Engineer: What surface of the target does the minibinder cover?

Analyst: The surface of interest is a patch of β-strands and adjoining loops on the WH1 domain of human protein enabled homolog. All structures here are predictions, and every verdict on binding is computed from them rather than measured.

Engineer: The target sequence is MSEQSICQARAAVMVYDDANKKWVPAGGSTGFSRVHIYHHTGNNTFRVVGRKIQDHQVVINCAIPKGLKYNQATQTFHQWRDARQVYGLNFGSKEDANVFASAMMHALEVL

The binder starts as GEEEEEEEKELDEALLYFMLQILQKKFSELQDKFAELEKAKNAREAMKVLKEVMREIKRRKKLRKKFDRYYGDTEESIDKLLAKMEEEEEEEEQ

A model of the two together, with the target as the first chain:
Amino acid sequence: MSEQSICQARAAVMVYDDANKKWVPAGGSTGFSRVHIYHHTGNNTFRVVGRKIQDHQVVINCAIPKGLKYNQATQTFHQWRDARQVYGLNFGSKEDANVFASAMMHALEVL
Amino acid sequence: GEEEEEEEKELDEALLYFMLQILQKKFSELQDKFAELEKAKNAREAMKVLKEVMREIKRRKKLRKKFDRYYGDTEESIDKLLAKMEEEEEEEEQ
Repeated sequence: MSEQSICQARAAVMVYDDANKKWVPAGGSTGFSRVHIYHHTGNNTFRVVGRKIQDHQVVINCAIPKGLKYNQATQTFHQWRDARQVYGLNFGSKEDANVFASAMMHALEVL
Repeated sequence: GEEEEEEEKELDEALLYFMLQILQKKFSELQDKFAELEKAKNAREAMKVLKEVMREIKRRKKLRKKFDRYYGDTEESIDKLLAKMEEEEEEEEQ
């Protein structure tokens, strides 16, 4: 396996619909997902992958580029953007948020 | 730079609408709790529902204070944005 999970946390994965000024669930249905940061050790890249707990649907699969601005907007809601979308993680607990943020900061440090 | 400022404004806007969306959901839940009070059969049941209502009111006040502290210099306060949402709902019903 060339990718390793460096964390997992539970969150509702959301994307911001700028046209309607509202957050909608990523993948189209509400619910919590198990969200990982995967590290590809061969080329030192990272990505966020989240799967719905209920049905395992992949609802987020996005690269973490060098220099990503990861905004810990509240203790349980974190957000960032890429060229296409604004992503949000609404964590089920502060503990999950802290675990994920620590891993994200680590990834951004070593990229 | 100018690009970083635009990205920060987009994230700030998105956060604003997240907070409003949460607040609207809490308001909806509060309305449901008032309906439960009508069905309470005794003082103990009524007190339990009232405590839940008071907890939600406190959360709304705390969220509003947190929002105002974080975005206190904007013209679009949380109260103004909620009023806009209520206006849009009334227009839809008409």

What does A14Y/F18W do?

Analyst: It ranks lower than the start. Both changes enlarge side chains on binder helix 1, but neither design docks reliably, so contacts cannot explain the result.

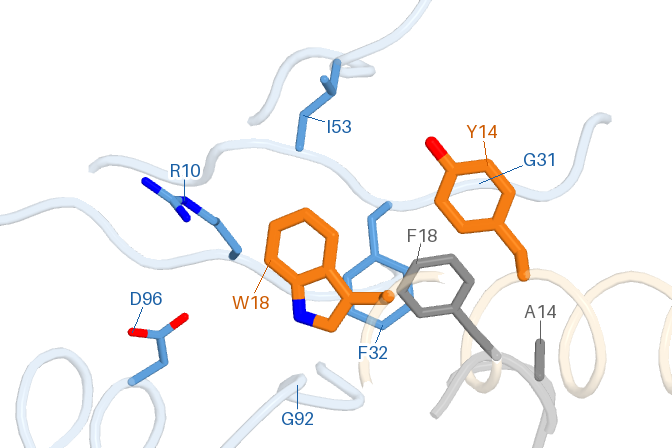
A14Y/F18W near target Arg10, Phe32 and Ile53, with the old binder overlaid on the new pose, old side chains gray, new ones orange and target residues blue. In every panel, a dashed line is a polar contact in that particular model; the description keeps to bonds found in a majority of the models.

Engineer: And E10K/L15Q?

Analyst: Predicted affinity is lower. Helix 1 has a charge reversed and a leucine made polar, and its placement stays uncertain.

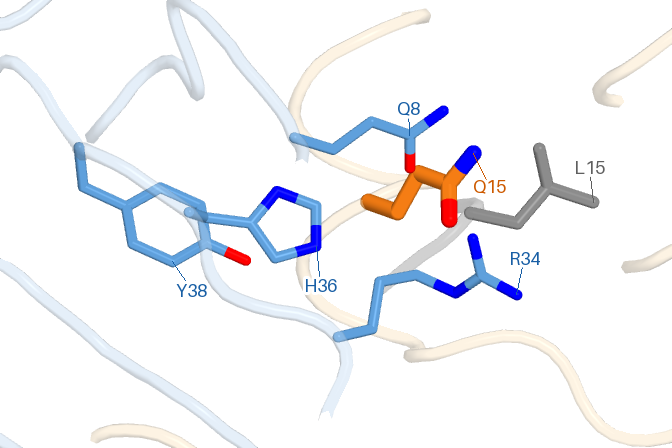
L15Q near target Arg34, His36 and Tyr38, with the old binder overlaid.

Engineer: What about E13K/L15F/I22D?

Analyst: This step also ranks lower. It reverses a charge, adds a ring and replaces a hydrophobic residue with an acid, all on helix 1, without producing a dependable pose.

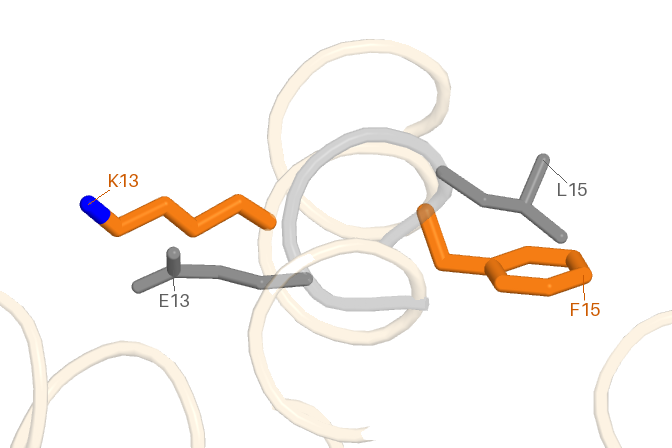
E13K and L15F, with the old binder overlaid.

Engineer: How does L15R/Y17F/F18Y/Q21V fare?

Analyst: It is predicted to destabilize the complex. Helix 1 gains a positive charge, shifts a hydroxyl between neighbouring rings and loses an amide. There are no trustworthy contacts to interpret.

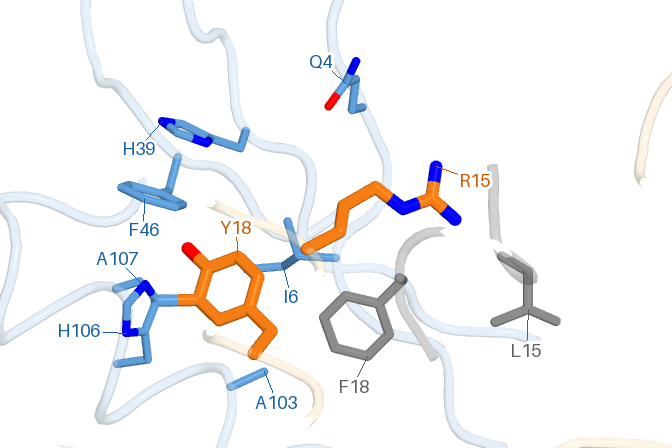
F18Y and L15R near target His39, Phe46 and His106, with the old binder overlaid.

Engineer: And A14P/L15F/I57M/E90K?

Analyst: It ranks lower. The changes span helices 1, 3 and 4, and the binding mode remains unresolved.

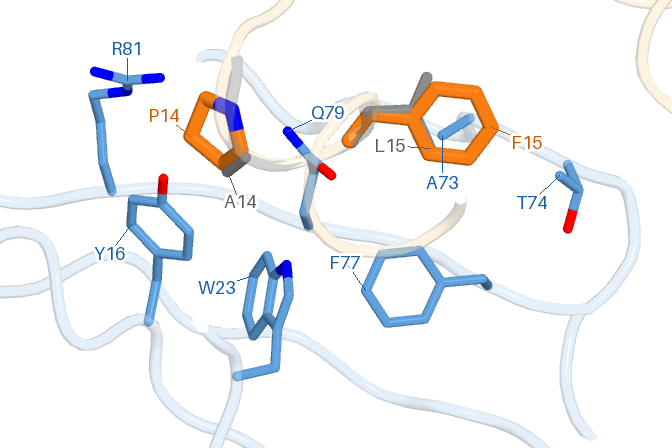
A14P and L15F near target Tyr16, Trp23 and Phe77.

Engineer: What comes of L15V/F18Q?

Analyst: Predicted affinity is lower, so the start remains the parent sequence. Both changes remove hydrophobic surface from helix 1, but no settled pose shows whether that is the cause.

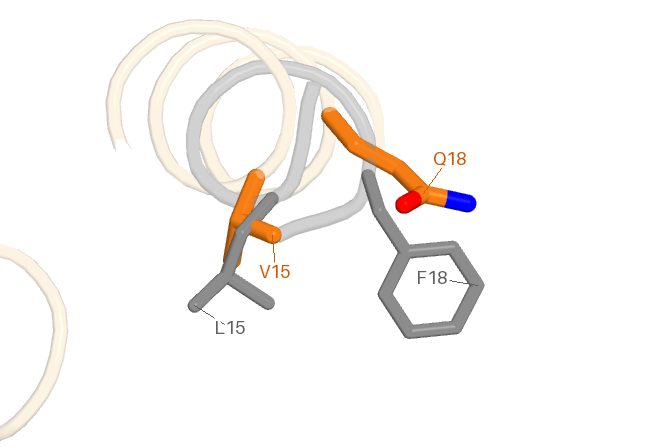
L15V/F18Q, with the old binder overlaid.

Engineer: What about E13K/I22Q/S28P?

Analyst: It ranks far higher and becomes the parent sequence. The binder now docks in a defined way. On helix 1, its Lys13 forms a salt bridge with target Asp18, though it also lies near the like charge of target Lys21. Binder Gln22 just grazes target Asn90, and Pro28, in a binder loop, makes no lasting contact. Proline may influence how helix 1 ends, but no change can be credited alone.

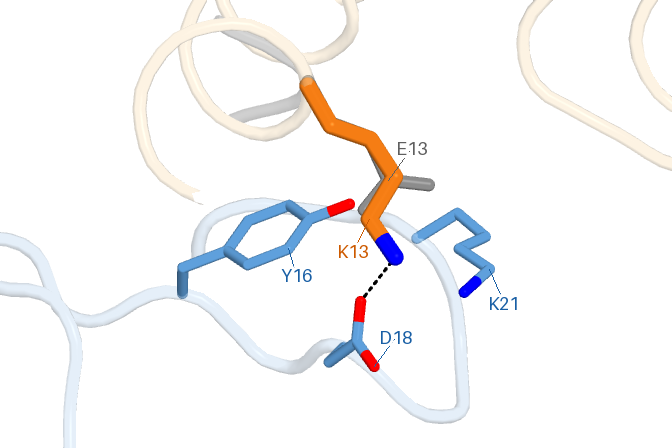
E13K with target Tyr16, Asp18 and Lys21.

Engineer: How does G1S/L15F/K62H/S77V compare?

Analyst: Predicted affinity is higher, and all four changes carry forward. Binder Leu15 rests on target Ala73 and Phe77; phenylalanine keeps both and reaches Thr74 too. The broader ring plausibly covers this patch better, although the change is not isolated and also appears in two earlier designs that rank lower. Binder positions 1 and 62 stay off the interface, Val77 brushes target Ala73 and Thr74 as serine does, and binder Asp73 loses contact with target Gln75.

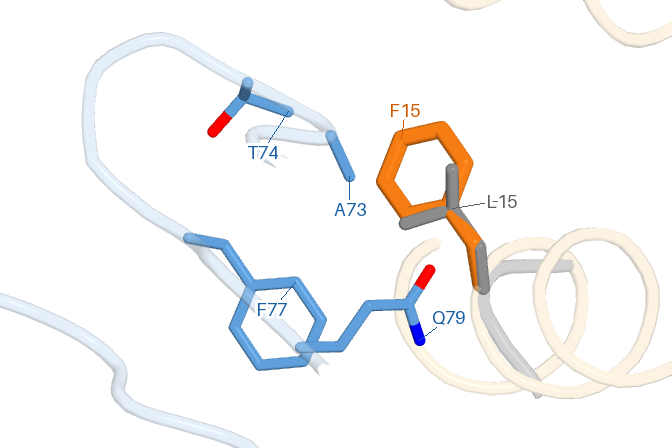
L15F with target Ala73, Thr74, Phe77 and Gln79.

Engineer: And A14P/E52D/I57M/E86D?

Analyst: It ranks about the same and is not kept. Binder Ala14 sits against target Tyr16 and Trp23, with a backbone hydrogen bond to Trp23. Proline preserves all this and adds target Val86, while the other changes lie outside the interface. Elsewhere, binder Glu8 gains a salt bridge to target Lys69 and binder Lys13 loses its bridge to Asp18, so gains and losses may cancel.

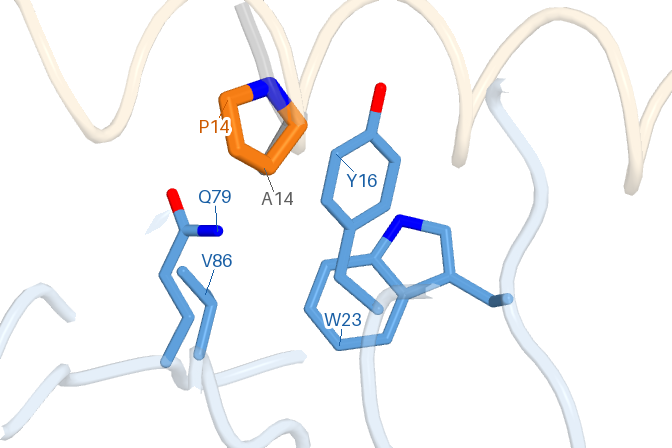
A14P with target Tyr16, Trp23, Gln79 and Val86.

Engineer: What does L11N/Y17W/D73W do?

Analyst: It is predicted to destabilize the complex greatly. In the parent sequence, Leu11 lies against target Lys69, Gln79 and Trp80, Tyr17 against target Tyr16 and Lys21, and Asp73 on helix 4 pairs with target Lys94. The variant has no reliable pose. Making the leucine polar, enlarging the ring or removing the salt bridge could each contribute.

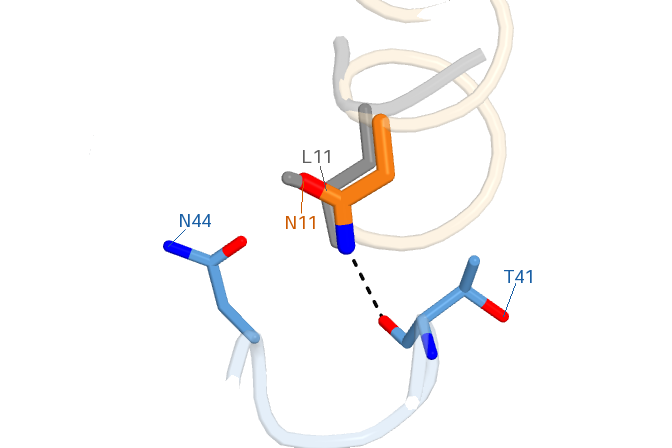
L11N near target Thr41 and Asn44, with the old binder overlaid.

Engineer: What about E8V/L11I/F18L?

Analyst: That ranks far lower. Binder position 8 loses its contact with target Lys69. Ile11 also leaves Lys69, though it gains target Asn71, Arg81 and Val86 and a backbone hydrogen bond to Gln79. Binder Phe18 spans target Trp23, Phe77 and Asn90, whereas leucine misses Asn90, and binder Phe15 loses Phe77 as well. Loosening this aromatic cluster may be the cost, but the changes are not separated.

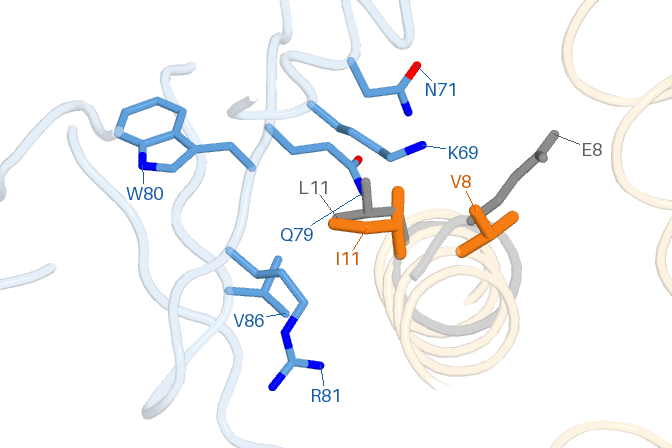
L11I and E8V with target Lys69, Asn71, Gln79 and Trp80.

Engineer: And S1G/K13E/K61P/Y70E?

Analyst: Predicted affinity is essentially unchanged, and the parent sequence stays. Of these positions, only 13 meets the target. Glutamate there pairs with target Lys21 and sits near Asp18, mirroring lysine. Either charge gets an attraction and a repulsion, which suggests that the Asp18 salt bridge alone does not explain the gain from E13K/I22Q/S28P.

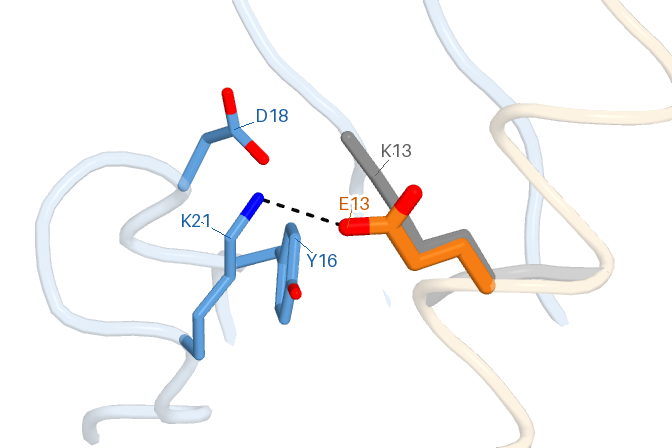
K13E with target Tyr16, Asp18 and Lys21.

Engineer: How does K61P/K66R fare?

Analyst: It ranks about level and is left behind. Neither helix 4 position holds a contact with the target before or after. Binder Glu7 gains a salt bridge to target Arg81, with no evident benefit.

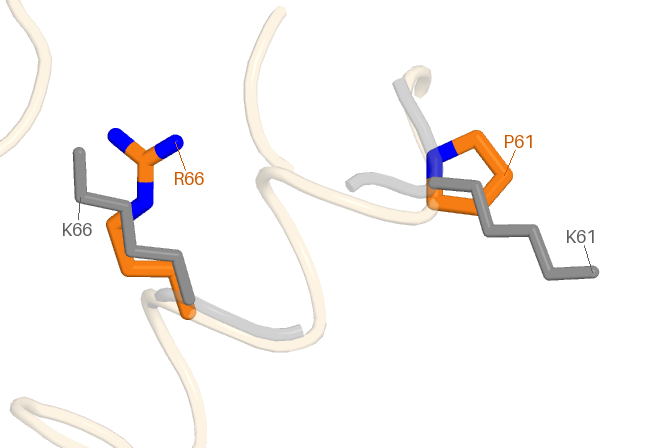
K61P/K66R on the binder.

Engineer: What comes of E8W/A14G/Y17Q?

Analyst: Predicted affinity is far lower. The docking becomes uncertain, so the parent's contacts from these positions to target Lys69, Tyr16, Trp23 and Lys21 can no longer be traced. Glycine removes a packing methyl group and tends to loosen helices, glutamine removes a ring, and tryptophan adds bulk. Any of these might matter.

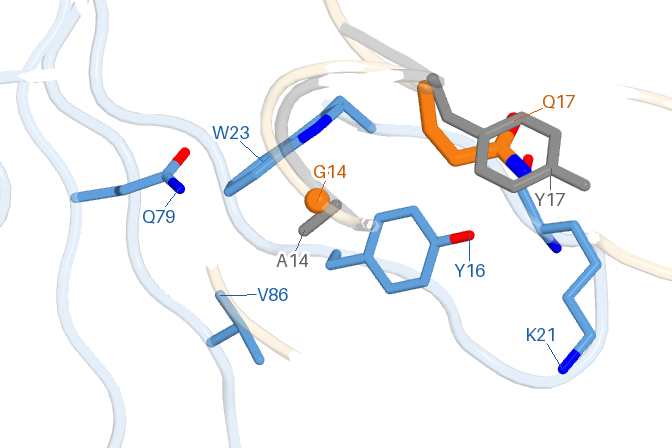
A14G and Y17Q with target Tyr16, Lys21 and Trp23.

Engineer: And Y17R/H62R?

Analyst: This step ranks far lower, and again no dependable pose emerges. Binder His62 is off the interface in the parent sequence, making position 17 the likelier cause. Arginine would take away the ring lying on target Tyr16 and put a positive charge beside target Lys21.

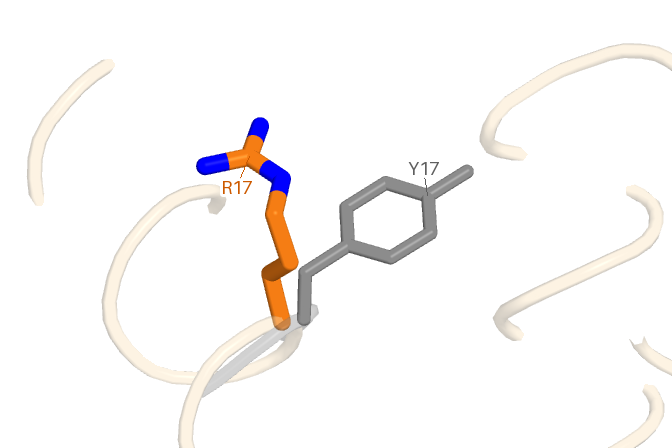
Y17R, with the old binder overlaid.

Engineer: What about E10V/Y17L?

Analyst: It is predicted to destabilize the complex markedly. Binder Val10 still touches target Arg81 but cannot form glutamate's salt bridge. Leu17 keeps target Tyr16 and loses Lys21. Nearby, binder Lys13 loses its bridge to Asp18, and binder Ala14 slips off Tyr16. New contacts, including a backbone hydrogen bond from binder Leu11 to target Gln79, apparently do not compensate. The acid, the ring or both seem important.

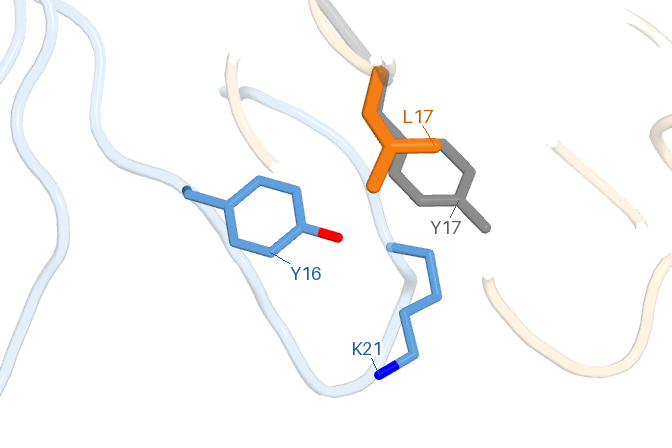
Y17L with target Tyr16 and Lys21.

Engineer: How does E7I/L81F compare?

Analyst: It ranks slightly higher and becomes the parent sequence. On helix 1, Ile7 leans on target Arg81 just as glutamate does, while binder position 81 on helix 4 stays clear of the target. Isoleucine may suit the arginine's hydrocarbon stem, but the contacts do not clearly explain this small gain.

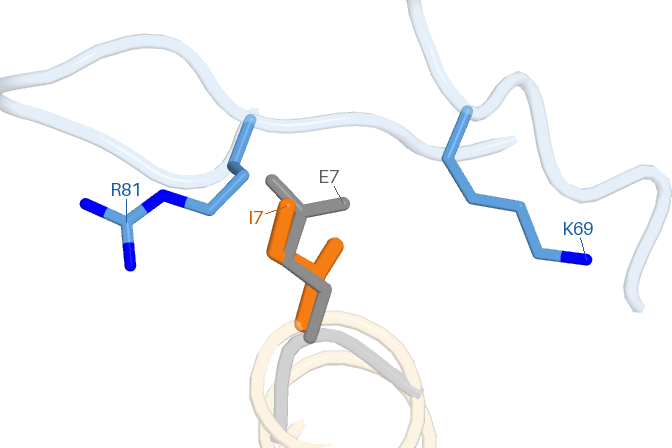
E7I with target Lys69 and Arg81.

Engineer: Which design ranks highest overall?

Analyst: That one, with predicted affinity far higher than the start and a confidently modelled interface. It carries G1S/E7I/E13K/L15F/I22Q/S28P/K62H/S77V/L81F and reads SEEEEEIEKELDKAFLYFMLQQLQKKFPELQDKFAELEKAKNAREAMKVLKEVMREIKRRKHLRKKFDRYYGDTEEVIDKFLAKMEEEEEEEEQ

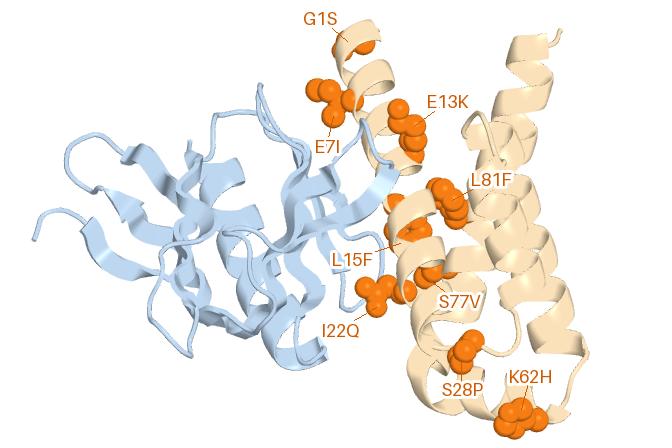
The whole final complex, with the target pale blue, the binder pale orange and side chains that differ from the start as orange spheres.

Engineer: So what does this target want from a binder?

Analyst: The predictions favor a helix laid across target Tyr16, Trp23 and Phe77. At its centre, binder position 14 suits a compact residue, alanine or apparently proline, whose backbone can hydrogen bond to Trp23. Around it go rings: binder Phe15 and Phe18 on target Phe77, and binder Tyr17 on target Tyr16 and Lys21. Binder Leu11 supplies hydrophobic packing on target Gln79, Trp80 and Val86, and binder Gln21 hydrogen bonds to the Trp23 backbone.

At the edges, the favored design pairs binder acids with target bases, Glu10 with Arg81 and Asp73 with Lys94. Binder position 7 accepts isoleucine, and position 13 seems to accept either charge. Since the changes come in groups, individual preferences remain inferences, but the predictions argue against replacing Tyr17 or Leu11, shrinking Phe18, putting glycine at position 14 or removing those two acids.